Editing a nanobody against a halobacterial output domain-containing protein from Haloarcula

Target sequence: MHIHSDESDEVDAERRYNRVLSAIYQQTSPMQRPGVTLETVCLTLVAHGSFERTGVKASLQAALDNDDAIAYKDEDGQLRFALLTDDSVDRLVAEYPEVADHDTIREYREDP

Starting nanobody, numbered sequentially along the chain: EVQLVESGGGLVQAGGSLRLSCVASGIGANLLAMAWYRQPPGNERDWVATILLRRIKYADSVKGRFTVSRDNAKNTLYLQMNSLEPEDTATYYCWDPFKRIWGQGTLVTVSS

Predicted structure:
Amino acid sequence: MHIHSDESDEVDAERRYNRVLSAIYQQTSPMQRPGVTLETVCLTLVAHGSFERTGVKASLQAALDNDDAIAYKDEDGQLRFALLTDDSVDRLVAEYPEVADHDTIREYREDP
Amino acid sequence: EVQLVESGGGLVQAGGSLRLSCVASGIGANLLAMAWYRQPPGNERDWVATILLRRIKYADSVKGRFTVSRDNAKNTLYLQMNSLEPEDTATYYCWDPFKRIWGQGTLVTVSS
């Protein structure tokens, strides 16, 4: 009995990563705080989708490590994940001024 | 309501080069996440490359020969294809994984 192929697992992980970023993009309200919680992502991808929570968390962590997303705590103390885009960064800095000092935000604003 | 339109396909000799364009238009159009796929005659669509926020990834078969870029001011995604081989013959499509929209495709034929 052979173990699973690395190529198949890699394709599934790539698909999950893209779906996690897409979920953050689609579920972020343009009128409210940027980004979404883990529970919002899981509602779409785990509860109504084909992914597992552990995998979604791994993709979120990878997005943070890749600087595709940033995590911050909102005014209720909940952890939120926002994509690193011009719009998200502008809104974060405007509403959460301490975020402007984060290395990831500073580097994003300086490196087009 | 967002539309993707590819162009730049044509007939080229092996070893030659082509640059494909994909223009995104309509309300809400952007290039935050884009990909190139290709469909060889009689075969399924194969992934070629993805640009996701600031990261670019390529299929092994095109690494070093193909380059993805974008011009956000023109909402245009590019695929520069160098050192073309007959195996690169396909209809090339752009894909927006966040909005889940395909373009119409542009045919590339590489002759020996």
């Amino acid at each position: 009995m052979h173990i699973h192929s690395d190529e198949s697992d890699e394709v599934d992980a790539e698909r999950r990563y893209n779906r996690v970023l897409s979920a953050i993009y689609q579920q972020t309200s343009p009128m409210q705080r940027p980004g979404v919680t883990l529970e919002t992502v899981c509602l779409t991808l785990v509860a109504h989708g084909s992914f597992e929570r552990t995998g979604v968390k791994a993709s979120l962590q990878a997005a943070l490590d890749n600087d595709d997303a940033i995590a911050y705590k909102d005014e209720d103390g909940q952890l939120r994940f926002a994509l690193l885009t011009d719009d998200s960064v502008d809104r974060l800095v405007a509403e959460y001024p301490e975020v402007a000092d984060h290395d990831t935000i500073r580097e994003y604003r300086e490196d087009p | 309501e967002v539309q993707l339109v590819e162009s730049g396909g044509g007939l080229v000799q092996a070893g030659g080069s082509l640059r494909l364009s994909c223009v995104a238009s309509g309300i809400g159009a952007n290039l935050l996440a884009m990909a190139w796929y290709r469909q060889p005659p009689g075969n399924e669509r194969d992934w070629v490359a993805t640009i996701l926020l600031r990261r670019i990834k390529y299929a092994d078969s095109v690494k070093g020969r193909f380059t993805v870029s974008r011009d956000n001011a023109k909402n245009t995604l590019y695929l520069q294809m160098n050192s073309l081989e007959p195996e690169d013959t396909a209809t090339y499509y752009c894909w927006d994984p966040f909005k889940r929209i395909w373009g119409q495709g542009t045919l590339v034929t590489v002759s020996s």

All structures and binding effects described here are computed predictions, not measurements.

1. Q: Binder R55, in CDR2, rests against target N66 and forms a salt bridge with D68, while binder R100, in CDR3, sits near the target's like-charged R19. Predicted verdict on R55→H/R100→L?

A: Beneficial; this variant replaces the start as the incumbent, the design to beat. H55 stays against target N66 and hydrogen-bonds to its backbone and to D68. L100 makes no steady contact, and binder L52 leaves target Y17. The new bonds, relief of charge repulsion, or both may explain the gain.

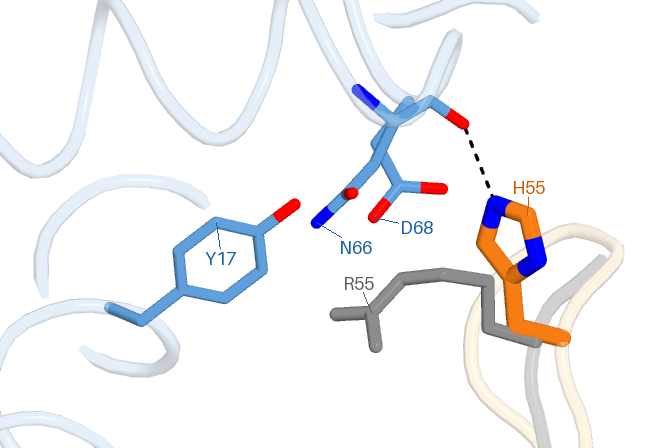
R55→H beside target Y17, N66 and D68, with the old side chain gray, the new one orange and target residues blue. The close-ups each come from a single predicted structure, whose polar contacts are dashed; the text counts only contacts that most of the models share.

2. Q: Binder F98, in CDR3, lies against target L21, S22, Y25 and L83, with backbone hydrogen bonds to S22 and Q26. Is F98→L predicted to bind worse than the incumbent?

A: No, it is expected to bind better, and is carried forward. Leucine keeps all but the packing against target S22, and binder K99 gains a backbone bond to target Q26. The smaller side chain may fit this hydrophobic patch more comfortably.

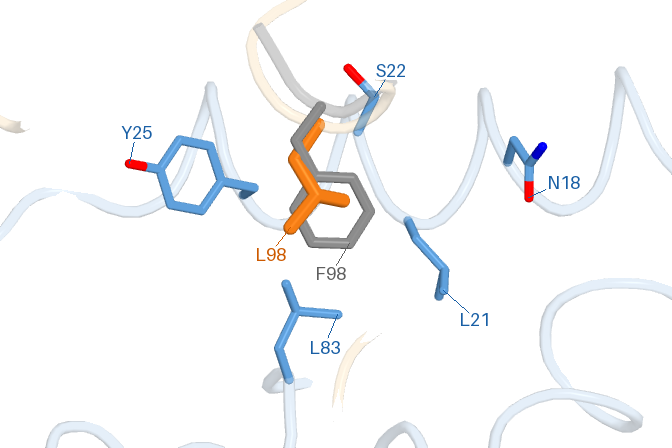
F98→L among target L21, S22, Y25 and L83.

3. Q: Binder L32, in CDR1, contacts target Y25 and T85; binder L52, in CDR2, meets target L21. Is the modelled effect of L32→V/L52→E enhancing, neutral or detrimental?

A: Strongly detrimental, so the incumbent stays. No reliable binding arrangement emerges. A charge beside target L21 is probably costly, and valine may fall short of Y25, but the effects cannot be separated.

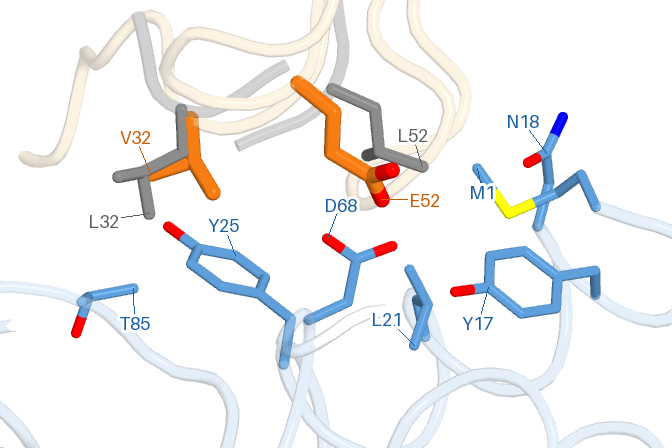
L32→V/L52→E laid onto the earlier design's pose, near target L21, Y25 and T85.

4. Q: Binder N30, in CDR1, hydrogen-bonds to target Y25; binder P97, in CDR3, grazes target N18 and S22. Does N30→G/P97→K make a better or worse predicted binder?

A: A far worse one, which cannot be placed with confidence. Glycine has no side chain to bond with, and lysine adds charge at the target helix; either could be responsible.

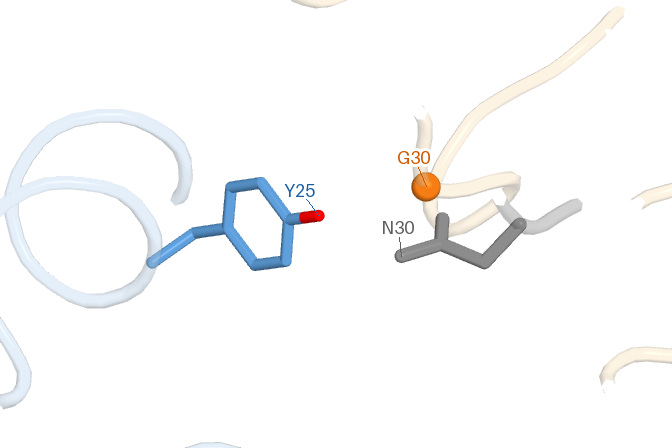
N30→G beside target Y25.

5. Q: Binder H55 hydrogen-bonds to target N66 and D68. Binder K99, in CDR3, leans on target Y25 and bonds through its backbone to Q26. How does H55→K/K99→Y affect affinity?

A: Predicted affinity decreases sharply, and the binding geometry is uncertain. Lysine may not reproduce histidine's hydrogen bonds, or tyrosine may crowd target Y25.

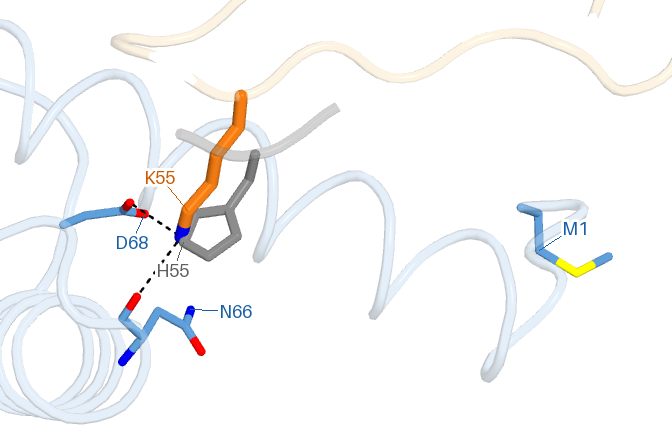
H55→K near target N66 and D68.

6. Q: In CDR2, binder L53 rests against target D68, and binder H55 bonds to target N66 and D68. What verdict would you give L53→K/H55→G?

A: Unfavourable; predicted binding drops steeply, with no dependable pose. A positive charge near target D68 might seem helpful, but lost leucine packing or lost histidine bonds could outweigh it.

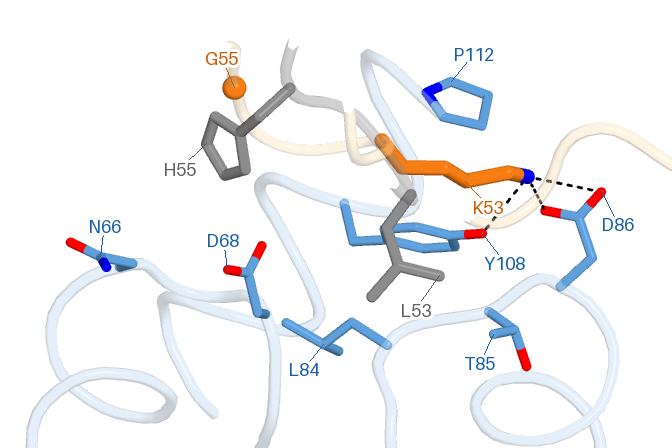
L53→K/H55→G near target N66, D68, L84 and Y108.

7. Q: Binder N30 bonds to target Y25, while binder L100 only brushes target R19, S22 and Q26. Verdict on N30→D/L100→Q?

A: Detrimental in the prediction. D30 keeps the bond and Q100 the faint contacts, but binder K99 loses its backbone bond to target Q26. The contacts do not reveal which edit is responsible.

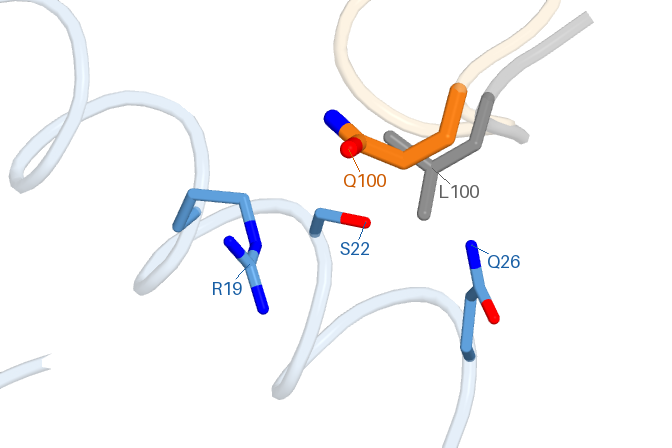
L100→Q near target R19, S22 and Q26.

8. Q: Binder A33, in CDR1, has no steady target contact, and binder P97 skims target N18 and S22. Is A33→G/P97→L expected to bind worse than the incumbent?

A: No, it is predicted to bind far better, and becomes the incumbent. L97 settles against target N18, while G33 still lacks a steady contact. Binder R54 gains a hydrogen bond to the backbone of target Y108, and binder K99 trades its backbone bond to target Q26 for a hydrogen bond to Y25. Added packing or freer loops may help, though neither edit is tested alone.

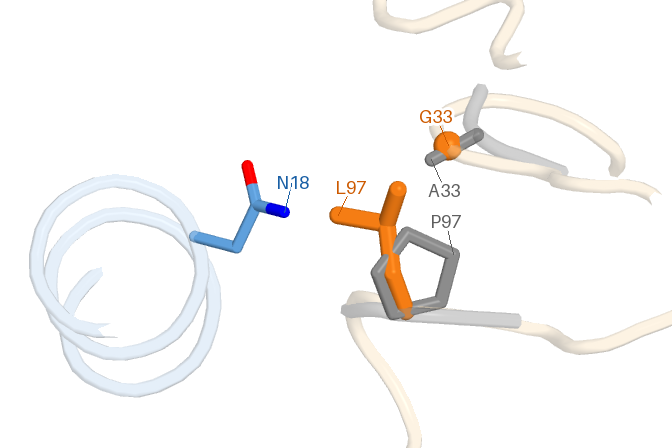
A33→G/P97→L with target N18.

9. Q: Binder R54, in CDR2, lies against target Y108, hydrogen-bonds to the backbones of Y108 and D111, and forms a salt bridge with D111. Is R54→A enhancing, neutral or detrimental?

A: Detrimental to computed affinity. Alanine holds no steady contact, presumably because it lacks arginine's reach, charge and hydrogen-bond donors.

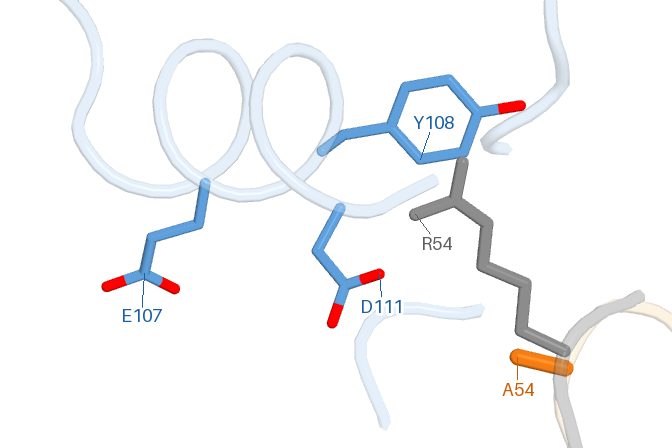
R54→A near target E107, Y108 and D111.

10. Q: Binder L53 contacts target D68, and binder R54 engages target Y108 and D111. Does L53→T/R54→S make a better or worse binder?

A: A far worse one, as modelled. T53 bonds to the backbone of target L84, and S54 to that of target D67. Binder L52 picks up target D68, while binder H55 loses its bond to target N66. The short polar side chains find partners, but these seem poor substitutes.

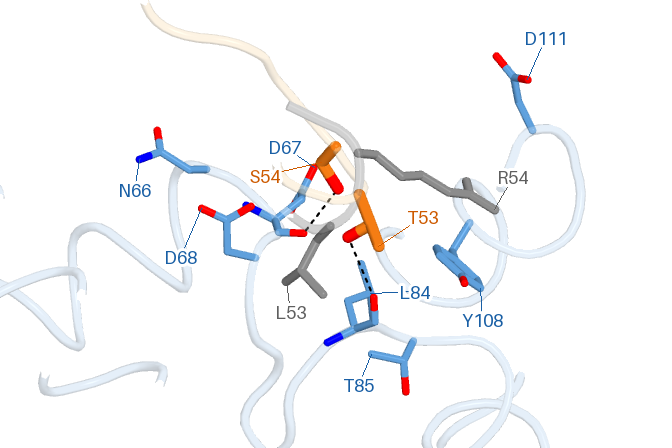
L53→T/R54→S among target D67, D68, L84, Y108 and D111.

11. Q: Binder L53 meets target D68; binder L98 nestles against target L21 and Y25, with backbone bonds to S22 and Q26. What does L53→Q/L98→R do to affinity?

A: Computed affinity decreases greatly, and no convincing complex forms. Arginine's charge on a hydrophobic patch is a plausible cause, though glutamine may contribute.

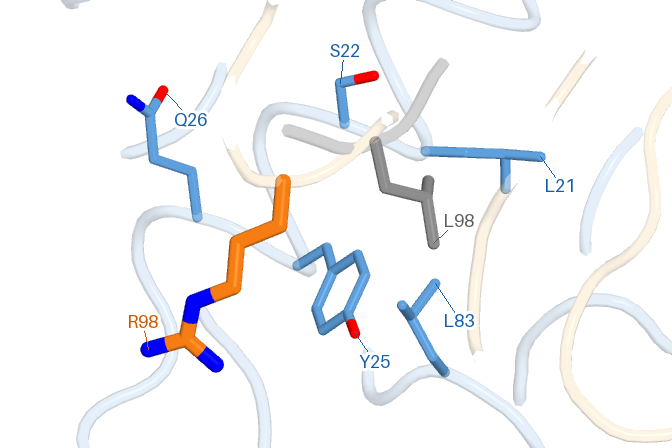
L98→R among target L21, Y25 and L83.

12. Q: Binder L100 makes only glancing contact with target R19, S22 and Q26. What verdict would you give L100→S?

A: Unfavourable; predicted binding goes down. Serine grazes target S22 and Q26, and binder L97 gains a backbone bond to target S22. These contacts do not explain the loss, but leucine appears useful even at the rim of the interface.

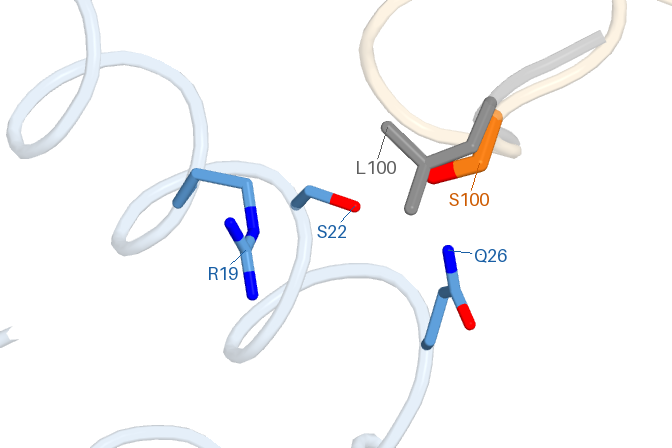
L100→S near target R19, S22 and Q26.

13. Q: The side chain of binder L98 sits against target L21 and Y25. Verdict on L98→V?

A: Strongly detrimental to predicted binding, with no trustworthy pose. Valine is hydrophobic too, but it is shorter and branches next to the backbone, so it may miss the patch or disturb the backbone bonds.

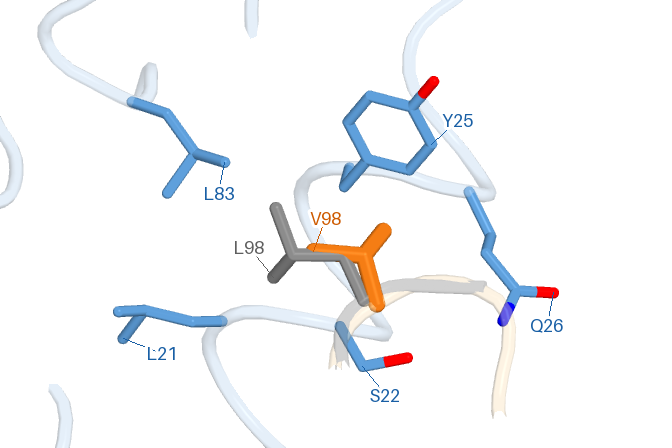
L98→V laid onto the earlier design's pose, near target L21, S22, Y25 and Q26.

14. Q: Binder L53 touches target D68, and binder K57, in CDR2, forms a salt bridge with target E14. Is L53→Q/K57→V expected to bind worse than the incumbent?

A: Yes, far worse in the prediction. Q53 only skims target L84, T85 and Y108, and V57 has no steady partner. Binder R54 and H55 lose their bonds to the backbones of target Y108 and N66, suggesting that CDR2 loosens beyond the missing salt bridge.

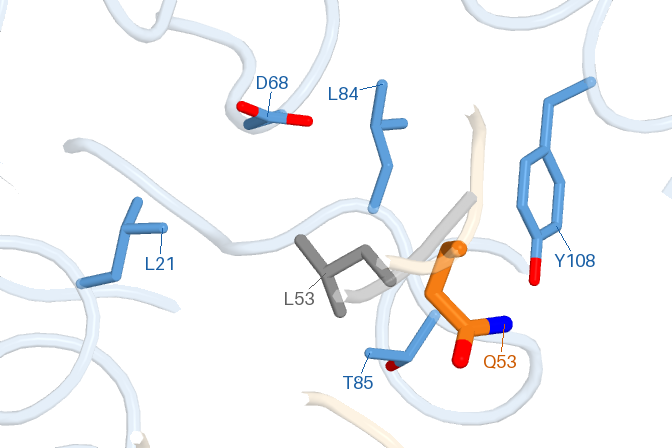
L53→Q near target D68, L84, T85 and Y108.

15. Q: Binder R54 reaches target Y108 and D111. How would you classify R54→G: enhancing, neutral or detrimental?

A: Strongly detrimental to modelled affinity. Glycine merely brushes target D68. The loss exceeds that with alanine, perhaps because glycine also makes the loop more flexible.

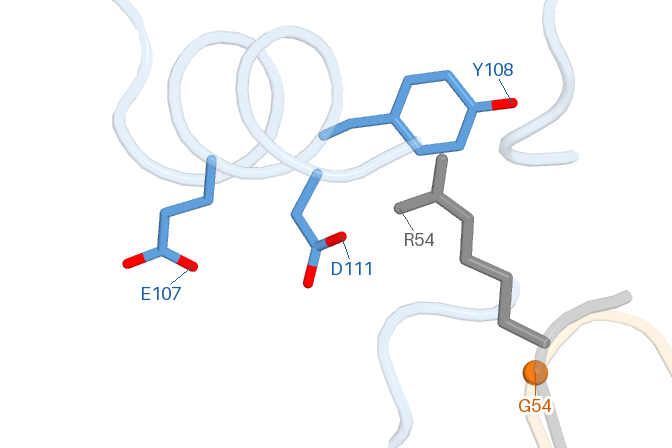
R54→G near target E107, Y108 and D111.

16. Q: Binder R54 holds target Y108 and D111, and binder L98 covers target L21 and Y25. Does R54→K/L98→Y give a better or worse binder?

A: A far worse predicted binder. K54 still contacts target Y108 and bonds to the D111 backbone, but lacks the salt bridge and the Y108 bond. Y98 adds target L83 but loses the backbone bond to S22. Binder N30 and L32 leave target Y25, and binder L53 leaves target D68. Lysine may be an incomplete stand-in, and the bulky ring may displace its neighbours.

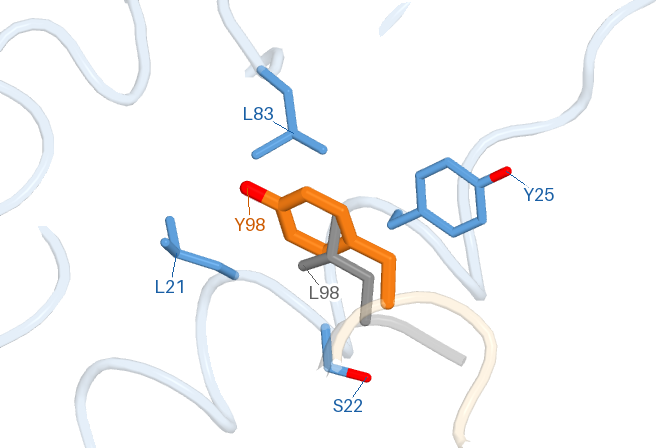
L98→Y among target L21, S22, Y25 and L83.

17. Q: Binder L52 and L53 rest against target L21 and D68, respectively. How does L52→Y/L53→R affect affinity?

A: Predicted affinity decreases steeply, and the pose shifts. Y52 meets target L21 and D68; R53 contacts target L84 and Y108 and bonds to the D67 backbone. Binder W47 now touches target V11 and E14, and binder T50 bonds to E14. However, binder N30 and L32 lose target Y25, and binder R54 loses its bond to target Y108. The larger side chains probably do not fit the earlier arrangement.

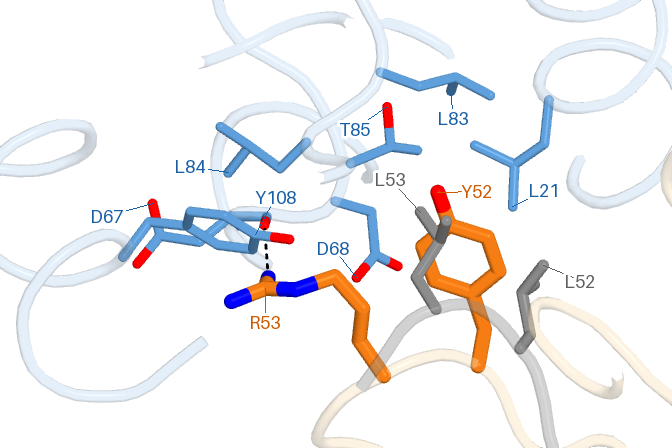
L52→Y/L53→R among target L21, D67, D68, L84 and Y108.

18. Q: Binder L98 lies against L21 and Y25 on the target helix. What verdict would you give L98→E?

A: Unfavourable; computed binding falls a long way, and the nanobody's placement is uncertain. Burying a carboxylate against these hydrophobic side chains probably costs hydration with little return.

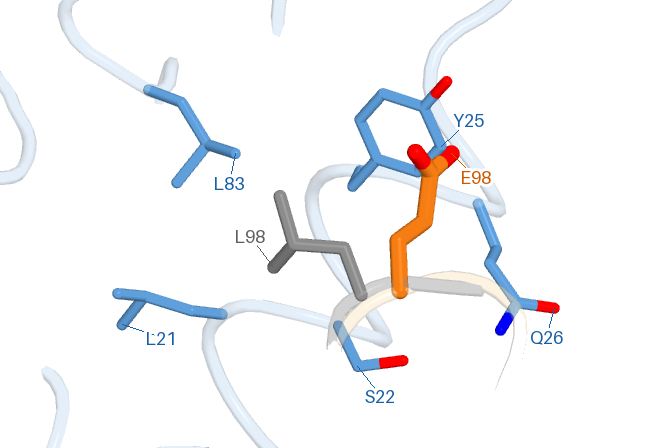
L98→E laid onto the earlier design's pose, near target L21, Y25 and L83.

19. Q: Binder L98 contacts target L21 and Y25, with backbone bonds to S22 and Q26. Verdict on L98→F, which restores the starting residue?

A: Detrimental to predicted binding. Phenylalanine adds packing against target S22 and L83, and binder L97 gains a backbone bond to target S22, but binder R54 loses its bond to target Y108. As in variant 2, fit seems to matter more than extra contact.

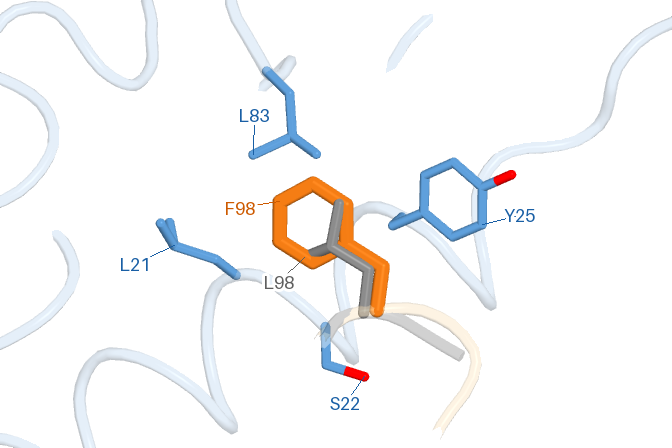
L98→F among target L21, S22, Y25 and L83.

The best design overall is variant 8, which carries A33→G/R55→H/P97→L/F98→L/R100→L. It is predicted to bind far better than the start, and its interface is modelled with confidence.

Final sequence: EVQLVESGGGLVQAGGSLRLSCVASGIGANLLGMAWYRQPPGNERDWVATILLRHIKYADSVKGRFTVSRDNAKNTLYLQMNSLEPEDTATYYCWDLLKLIWGQGTLVTVSS

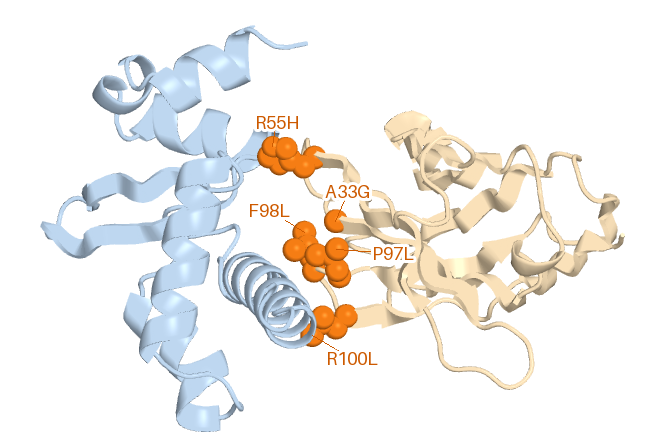
The whole final complex, with the target pale blue, the binder pale orange and side chains that differ from the start as orange spheres.

Along the target helix bearing N18, L21 and Y25, the predictions favour leucines in CDR3. Binder position 98 is the clearest case: leucine beats phenylalanine and far outdoes valine and glutamate. Leucine also beats serine at binder position 100, while L97 is supported only together with G33. Binder N30, L32 and K99 gather around target Y25, and binder L52 covers target L21.

In CDR2, the predictions favour arginine at position 54 to reach target Y108 and D111. They also support binder H55 for hydrogen bonds to target N66 and D68, binder L53 against target D68, and binder K57 opposite target E14, although that evidence comes from paired edits. They argue against charge on the hydrophobic patch, shortening R54, and enlarging binder positions 52 and 53 together.